Client: The target is the bacterial Holliday junction branch migration complex subunit RuvA.

Target sequence: MIGYLSGILLHKTPQGVTVDVNGVGYDVVVPLSTFYNLPDVGGRVRLFIHTHVREDALVLFGFQSPLEKQIFLMLTSVSGIGPRLSINILSGIGPDKLLDAVAKGDSARLQAIPGIGRKIAERIALELREKARRISDAEDDRQTAASKVEGAVRDDALSALVNLGYASKAARNALEKTIARMGDAGLETLIREALRII

Starting minibinder: SPLSPWGMSPEYDRFLERGVRQFVEGLRRKARRVGTPLAADLLREAERAQREMRAGRMSPDDALLAIALIMLRLPKEQQRQVAAEYRRLQ

Folding the sequences together gives this model.
Amino acid sequence: MIGYLSGILLHKTPQGVTVDVNGVGYDVVVPLSTFYNLPDVGGRVRLFIHTHVREDALVLFGFQSPLEKQIFLMLTSVSGIGPRLSINILSGIGPDKLLDAVAKGDSARLQAIPGIGRKIAERIALELREKARRISDAEDDRQTAASKVEGAVRDDALSALVNLGYASKAARNALEKTIARMGDAGLETLIREALRII
Amino acid sequence: SPLSPWGMSPEYDRFLERGVRQFVEGLRRKARRVGTPLAADLLREAERAQREMRAGRMSPDDALLAIALIMLRLPKEQQRQVAAEYRRLQ
């Protein structure tokens, strides 16, 4: 099973792309939204792959994110929804908006996708609602954990500056300016750069 | 003023060197009062950073940063006590 490809984009059409990986050209079907985000021919591309094997065919489906691939697999799990229809759904609506619509049971938003009728949209909303909620919750939990780590580093940097005798307001202001200029950084970098401007 | 070996104004470097000296003295006073192996170990680390700075092997910026990181390893109440000692020396 091919799960991932990294290589040079040789050919790019709405029907599919070809990725050169050390002299082997892989033909990959991608959502239209992924197609428009790919570089020009000759650029480096990295794709998460689902290998679809049939007795008479091997087809690679490609995505720019693990989330996009996970949503594709979720859609194909529904009876009556094959890989081609799942690609069309992802081509018509972005992965975040699709996940939100399914988690809320919003079949009207799904019906707005060309080729998706009321019956299919209602089946997706009914059958996939809880699976979409679990995916959304897991994604939210990862983002919350990252924010908590960033907060702890900022608190330690503030403590270090206050320990050095700076007023808490001045230390906060220096750290805010540092983060605005360079983004979140490691504890040592934040303290060092804040000391230069405080 | 001409730039120091570290690319900063000499006035800024002297200000930081003074800060390092005062913090090591504050930590030294606190370590004597507390008398724990942790406080003694952290004092030795701070004194080493000061020696490296005086010898020109460590910039005043890096010495002050080392002191700040050493203080974060103390219990929070001890951090406040060392910071209070430093403020009294100013």

Consultant: Every structure and outcome here comes from a prediction model, and no binding has been measured.

Client: What happens with M71F and L72K together?

Consultant: The binder's Met71 rests on target Asn163, and its Leu72 on target Asp156, Ser159, Ala160 and Leu187. The pair is expected to hurt, so the start remains the parent sequence. The binder can no longer be placed reliably. A rigid ring may fit poorly, or lysine's charge may resist burial, but the effects cannot be separated.

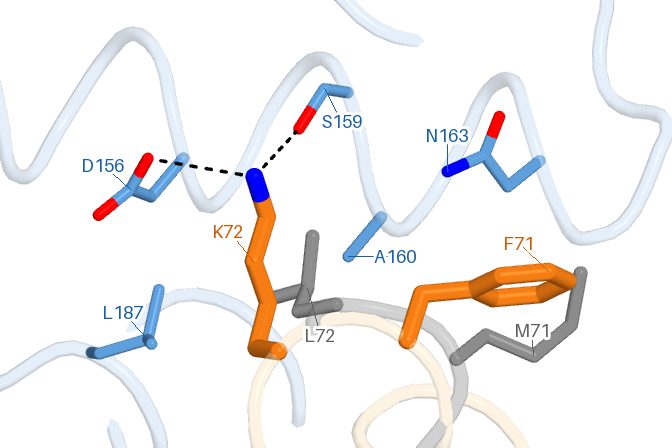
M71F and L72K, with old side chains gray, new ones orange, and target Asp156, Ser159, Ala160, Asn163 and Leu187 blue. Dashes in these pictures mark polar contacts in a single prediction; a bond that most other predictions lack is treated as absent in the text.

Client: And F15R, in helix 1?

Consultant: Phe15 only grazes target Tyr166. The edit comes out ahead in the prediction and is kept. Arg15 hydrogen-bonds to Tyr166, which a phenyl ring cannot do, and that may explain the gain. The binder's Met8 and Tyr12 also settle against target Arg196, though Tyr12 loses its hydrogen bond to the target's Leu195 backbone.

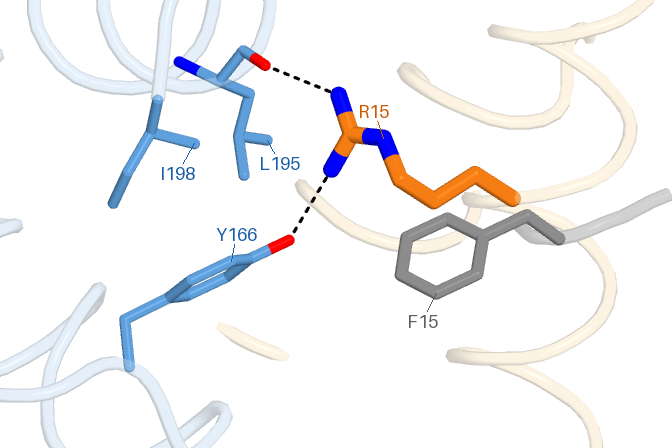
F15R beside target Tyr166, Leu195 and Ile198.

Client: What does D61E do?

Consultant: Asp61, in helix 3, forms a salt bridge with target Arg196. Glutamate is far superior by the score and joins the parent sequence. Glu61 bridges to both Arg192 and Arg196 of the target and lies against Arg192. Its extra methylene probably supplies the reach to serve both arginines.

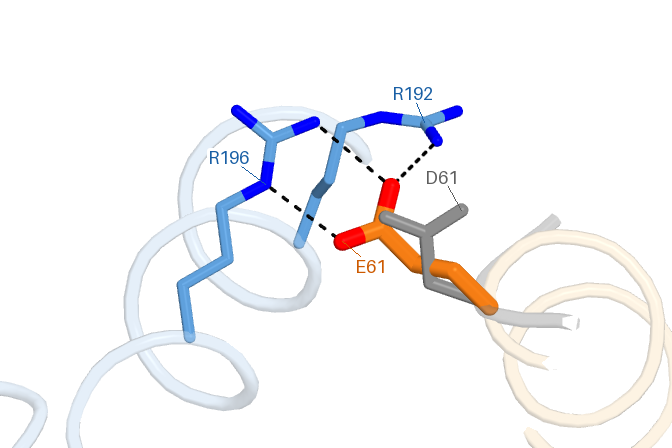
D61E with target Arg192 and Arg196.

Client: How about L65V, one turn along?

Consultant: Leu65 touches target Glu188, Ile191 and Arg192. This step comes out about level, so leucine stays. The shorter valine loses Ile191 but holds the other two, suggesting that the Ile191 contact is dispensable.

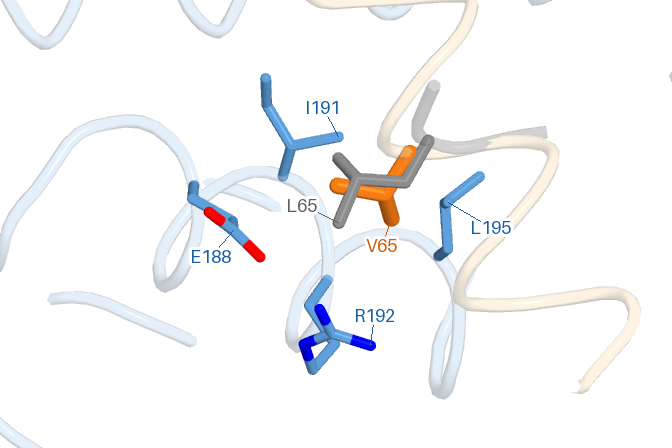
L65V near target Glu188, Ile191, Arg192 and Leu195.

Client: What about E61K?

Consultant: Glu61 pairs with the two target arginines. Lysine falls far behind in the prediction and is dropped. It leans on target Leu195, with both salt bridges gone. The binder's Met8 and Tyr12 lose their packing too, although Tyr12 regains its backbone hydrogen bond. The arginines likely repel another positive charge.

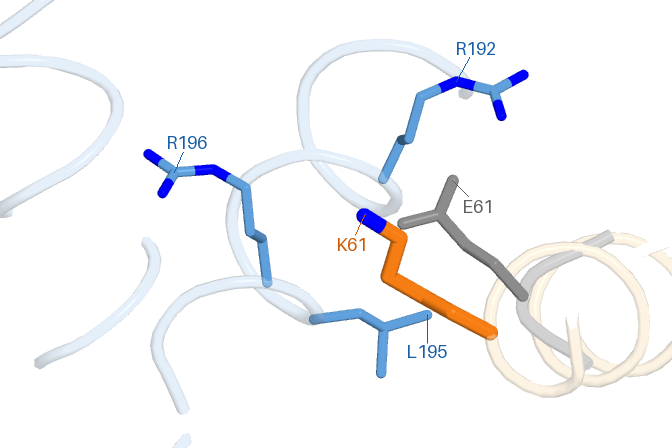
E61K with target Arg192, Leu195 and Arg196.

Client: And E61Y?

Consultant: This replaces the same doubly bridged glutamate. It is expected to hurt greatly, and Glu61 stays. No dependable arrangement of the complex emerges; presumably a bulky neutral ring cannot stand in for the charge pairing.

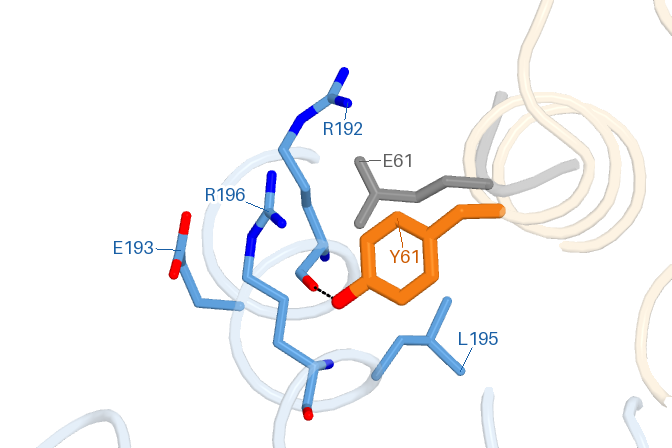
E61Y near target Arg192, Glu193, Leu195 and Arg196.

Client: How do E61Q and Y86W fare together?

Consultant: Glu61 holds the arginines, while Tyr86, in helix 4, lies on target Leu164 and Gly165. The variant is far inferior by the score and is set aside. Trp86 keeps tyrosine's contacts, but Gln61 touches only target Leu195, and the binder's Arg15 loses a hydrogen bond to that residue's backbone. Glutamine has glutamate's length without its charge, making the lost bridges a plausible cause, though neither edit is isolated.

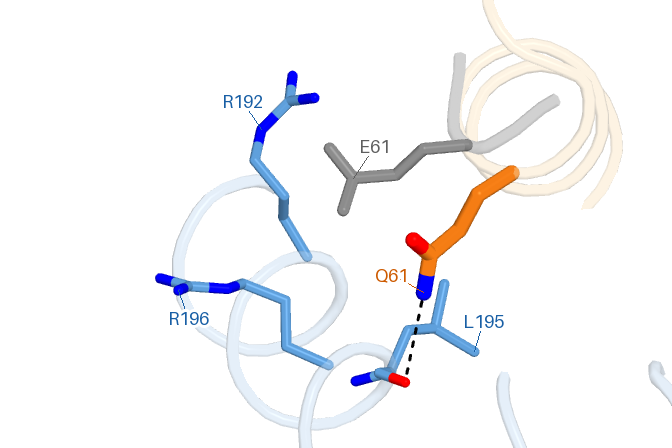
E61Q with target Arg192, Leu195 and Arg196.

Client: What comes of M8W?

Consultant: Met8 sits in a loop against target Arg196. Tryptophan comes out behind in the prediction, so methionine remains. Trp8 still meets Arg196, and the binder's Glu61 now packs there too, while its Phe23 slips off target Leu164. These shifts give no clear explanation.

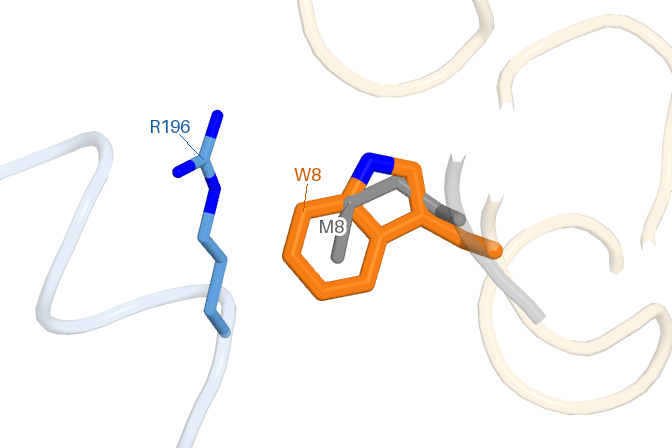
M8W beside target Arg196.

Client: And A68V, in helix 3?

Consultant: Ala68 nestles against target Leu164. The edit is expected to hurt and is not kept. Valine adds target Ala160, but the binder's Leu65 loses target Glu188, and its Leu72 loses target Asp156 and Ser159. The branched side chain may wedge apart two closely fitting surfaces.

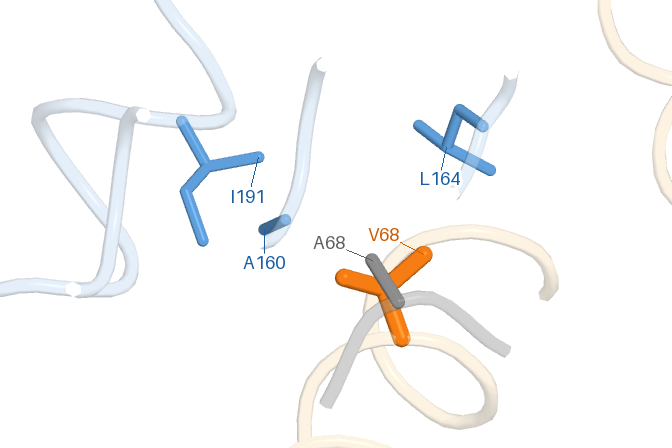
A68V among target Ala160, Leu164 and Ile191.

Client: What if L65V is combined with Y86V?

Consultant: Leu65 contacts target Glu188, Ile191 and Arg192, and Tyr86 covers target Leu164 and Gly165. This pair is superior by the score, and both edits enter the parent sequence. Val65 again gives up Ile191, and Val86 only brushes Leu164. Since L65V alone changed little, the gain seems to come from Y86V or the combination. The reduced contacts do not reveal why.

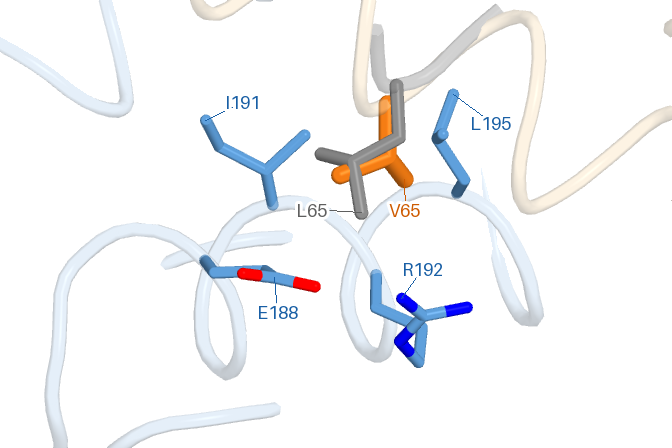
L65V with target Glu188, Ile191, Arg192 and Leu195.

Client: Where does Y12E land?

Consultant: Tyr12, in helix 1, lies across target Leu195 and Arg196. The edit comes out far behind in the prediction, so tyrosine stays. Glu12 finds no lasting partner, and the binder's Met8 loses Arg196. Even near an arginine, this position apparently needs a broad packing surface more than a negative charge.

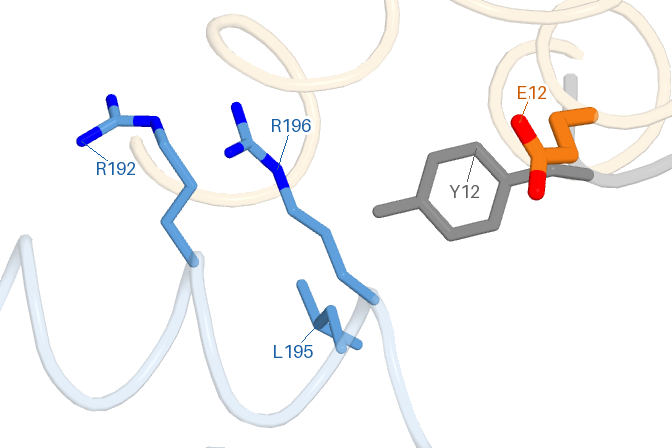
Y12E near target Arg192, Leu195 and Arg196.

Client: And W6F?

Consultant: Trp6 is a loop residue with no consistent hold on the target. The two versions are roughly tied by the score, and the parent sequence stands. Phe6 has no regular contact either, as suits a position outside the interface.

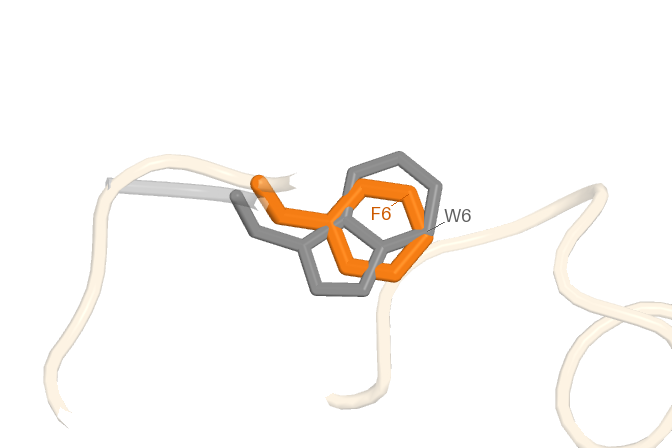
W6F, with no target residue close enough to draw.

Client: What is the effect of L64S?

Consultant: Leu64, in helix 3, meets target Leu164 and Leu195. Serine is expected to make little difference and is not adopted. It only skims those leucines, and the binder's Leu69 loses target Glu188. However, binder Gln90 gains a hydrogen bond to the target's Gly165 backbone, which may compensate.

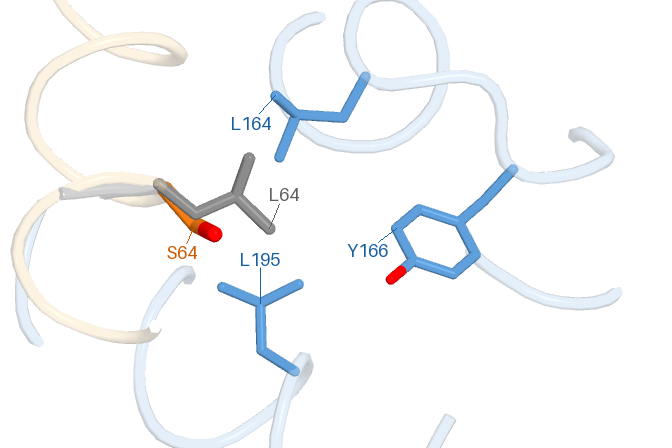
L64S beside target Leu164, Tyr166 and Leu195.

Client: How about E61D with D62M?

Consultant: Glu61 bridges both target arginines, and its neighbor Asp62 bridges Arg192. By the score this step is far inferior, so both original acids stay. Asp61 reaches only Arg196, while Met62 hardly meets target Glu188 and Arg192. That leaves Arg192 without either salt bridge, a likely cost to which both edits may contribute.

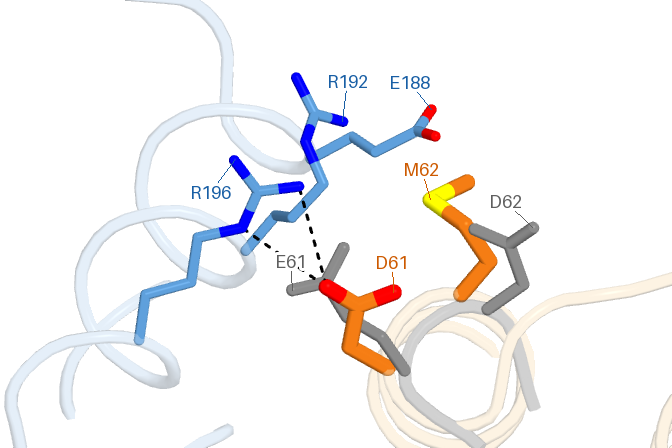
E61D and D62M with target Glu188, Arg192 and Arg196.

Client: And M71Y with V86F?

Consultant: Met71 rests on target Asn163, and Val86 lightly touches target Leu164. Together the edits come out behind in the prediction, and neither is kept. Tyr71 packs against Asn163 and hydrogen-bonds to it, but the binder's Gln79 loses its own bond there, and Phe86 makes no stable contact. Binder Lys76 gains a salt bridge to target Asp156. With such mixed changes, the cause is unclear.

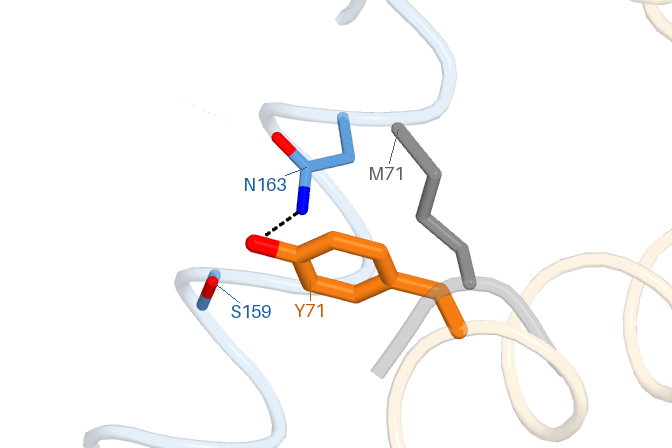
M71Y beside target Ser159 and Asn163.

Client: What does F23A do?

Consultant: In the parent sequence, Phe23 of helix 1 makes only glancing contact with target Asn163 and Leu164. Alanine is expected to help and is carried forward. Ala23 just grazes Leu164, but the binder's Val86 now packs there, its Arg87 meets target Gly165, and its Gln90 hydrogen-bonds to that glycine's backbone. Removing the ring may let helix 4 settle closer.

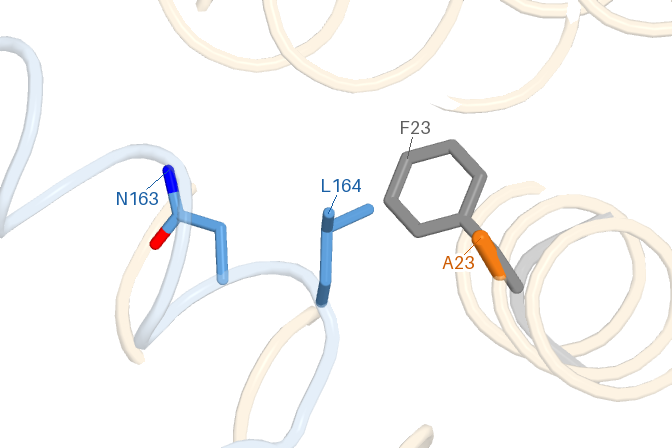
F23A near target Asn163 and Leu164.

Client: Which design is best overall?

Consultant: The one carrying F15R, F23A, D61E, L65V and Y86V, which comes out far ahead of the start, with a confidently predicted interface.

Its sequence: SPLSPWGMSPEYDRRLERGVRQAVEGLRRKARRVGTPLAADLLREAERAQREMRAGRMSPEDALVAIALIMLRLPKEQQRQVAAEVRRLQ

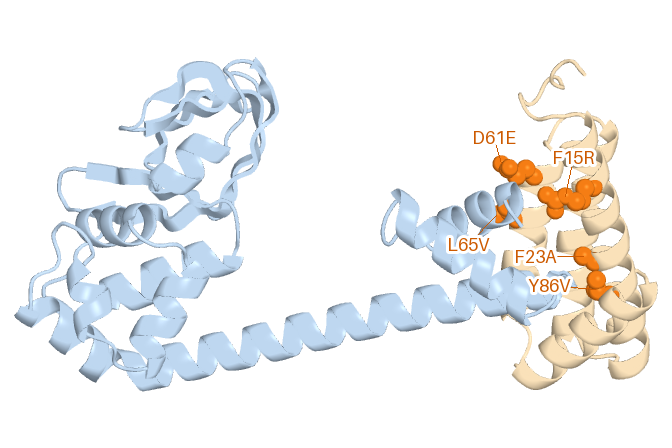
The final complex, with the target pale blue, the binder pale orange and side chains that differ from the start as orange spheres.

Client: So what does this target want from a binder?

Consultant: Above all, the predictions favor negative charge that reaches target Arg192 and Arg196: glutamate at binder position 61, alongside Asp62. Designs with a shorter, neutral or positive residue at 61 all fare far worse. Nearby on the binder, they favor Tyr12 and the flexible Met8 for packing, and Arg15 for hydrogen bonds to target Tyr166 and the Leu195 backbone.

Against the target helix bearing Asn163 and Leu164, the favored binder offers a small Ala68, nonpolar Met71 and Leu72, and a hydrogen-bonding Gln79, though 71 and 72 are varied only in pairs and 79 not at all. It also has compact residues at 23 and 86, while positions 6, 64 and 65 tolerate the smaller replacements tried. The predictions argue against giving up the salt bridges, trading Tyr12's ring for an acid, or adding bulk at binder positions 8 and 68.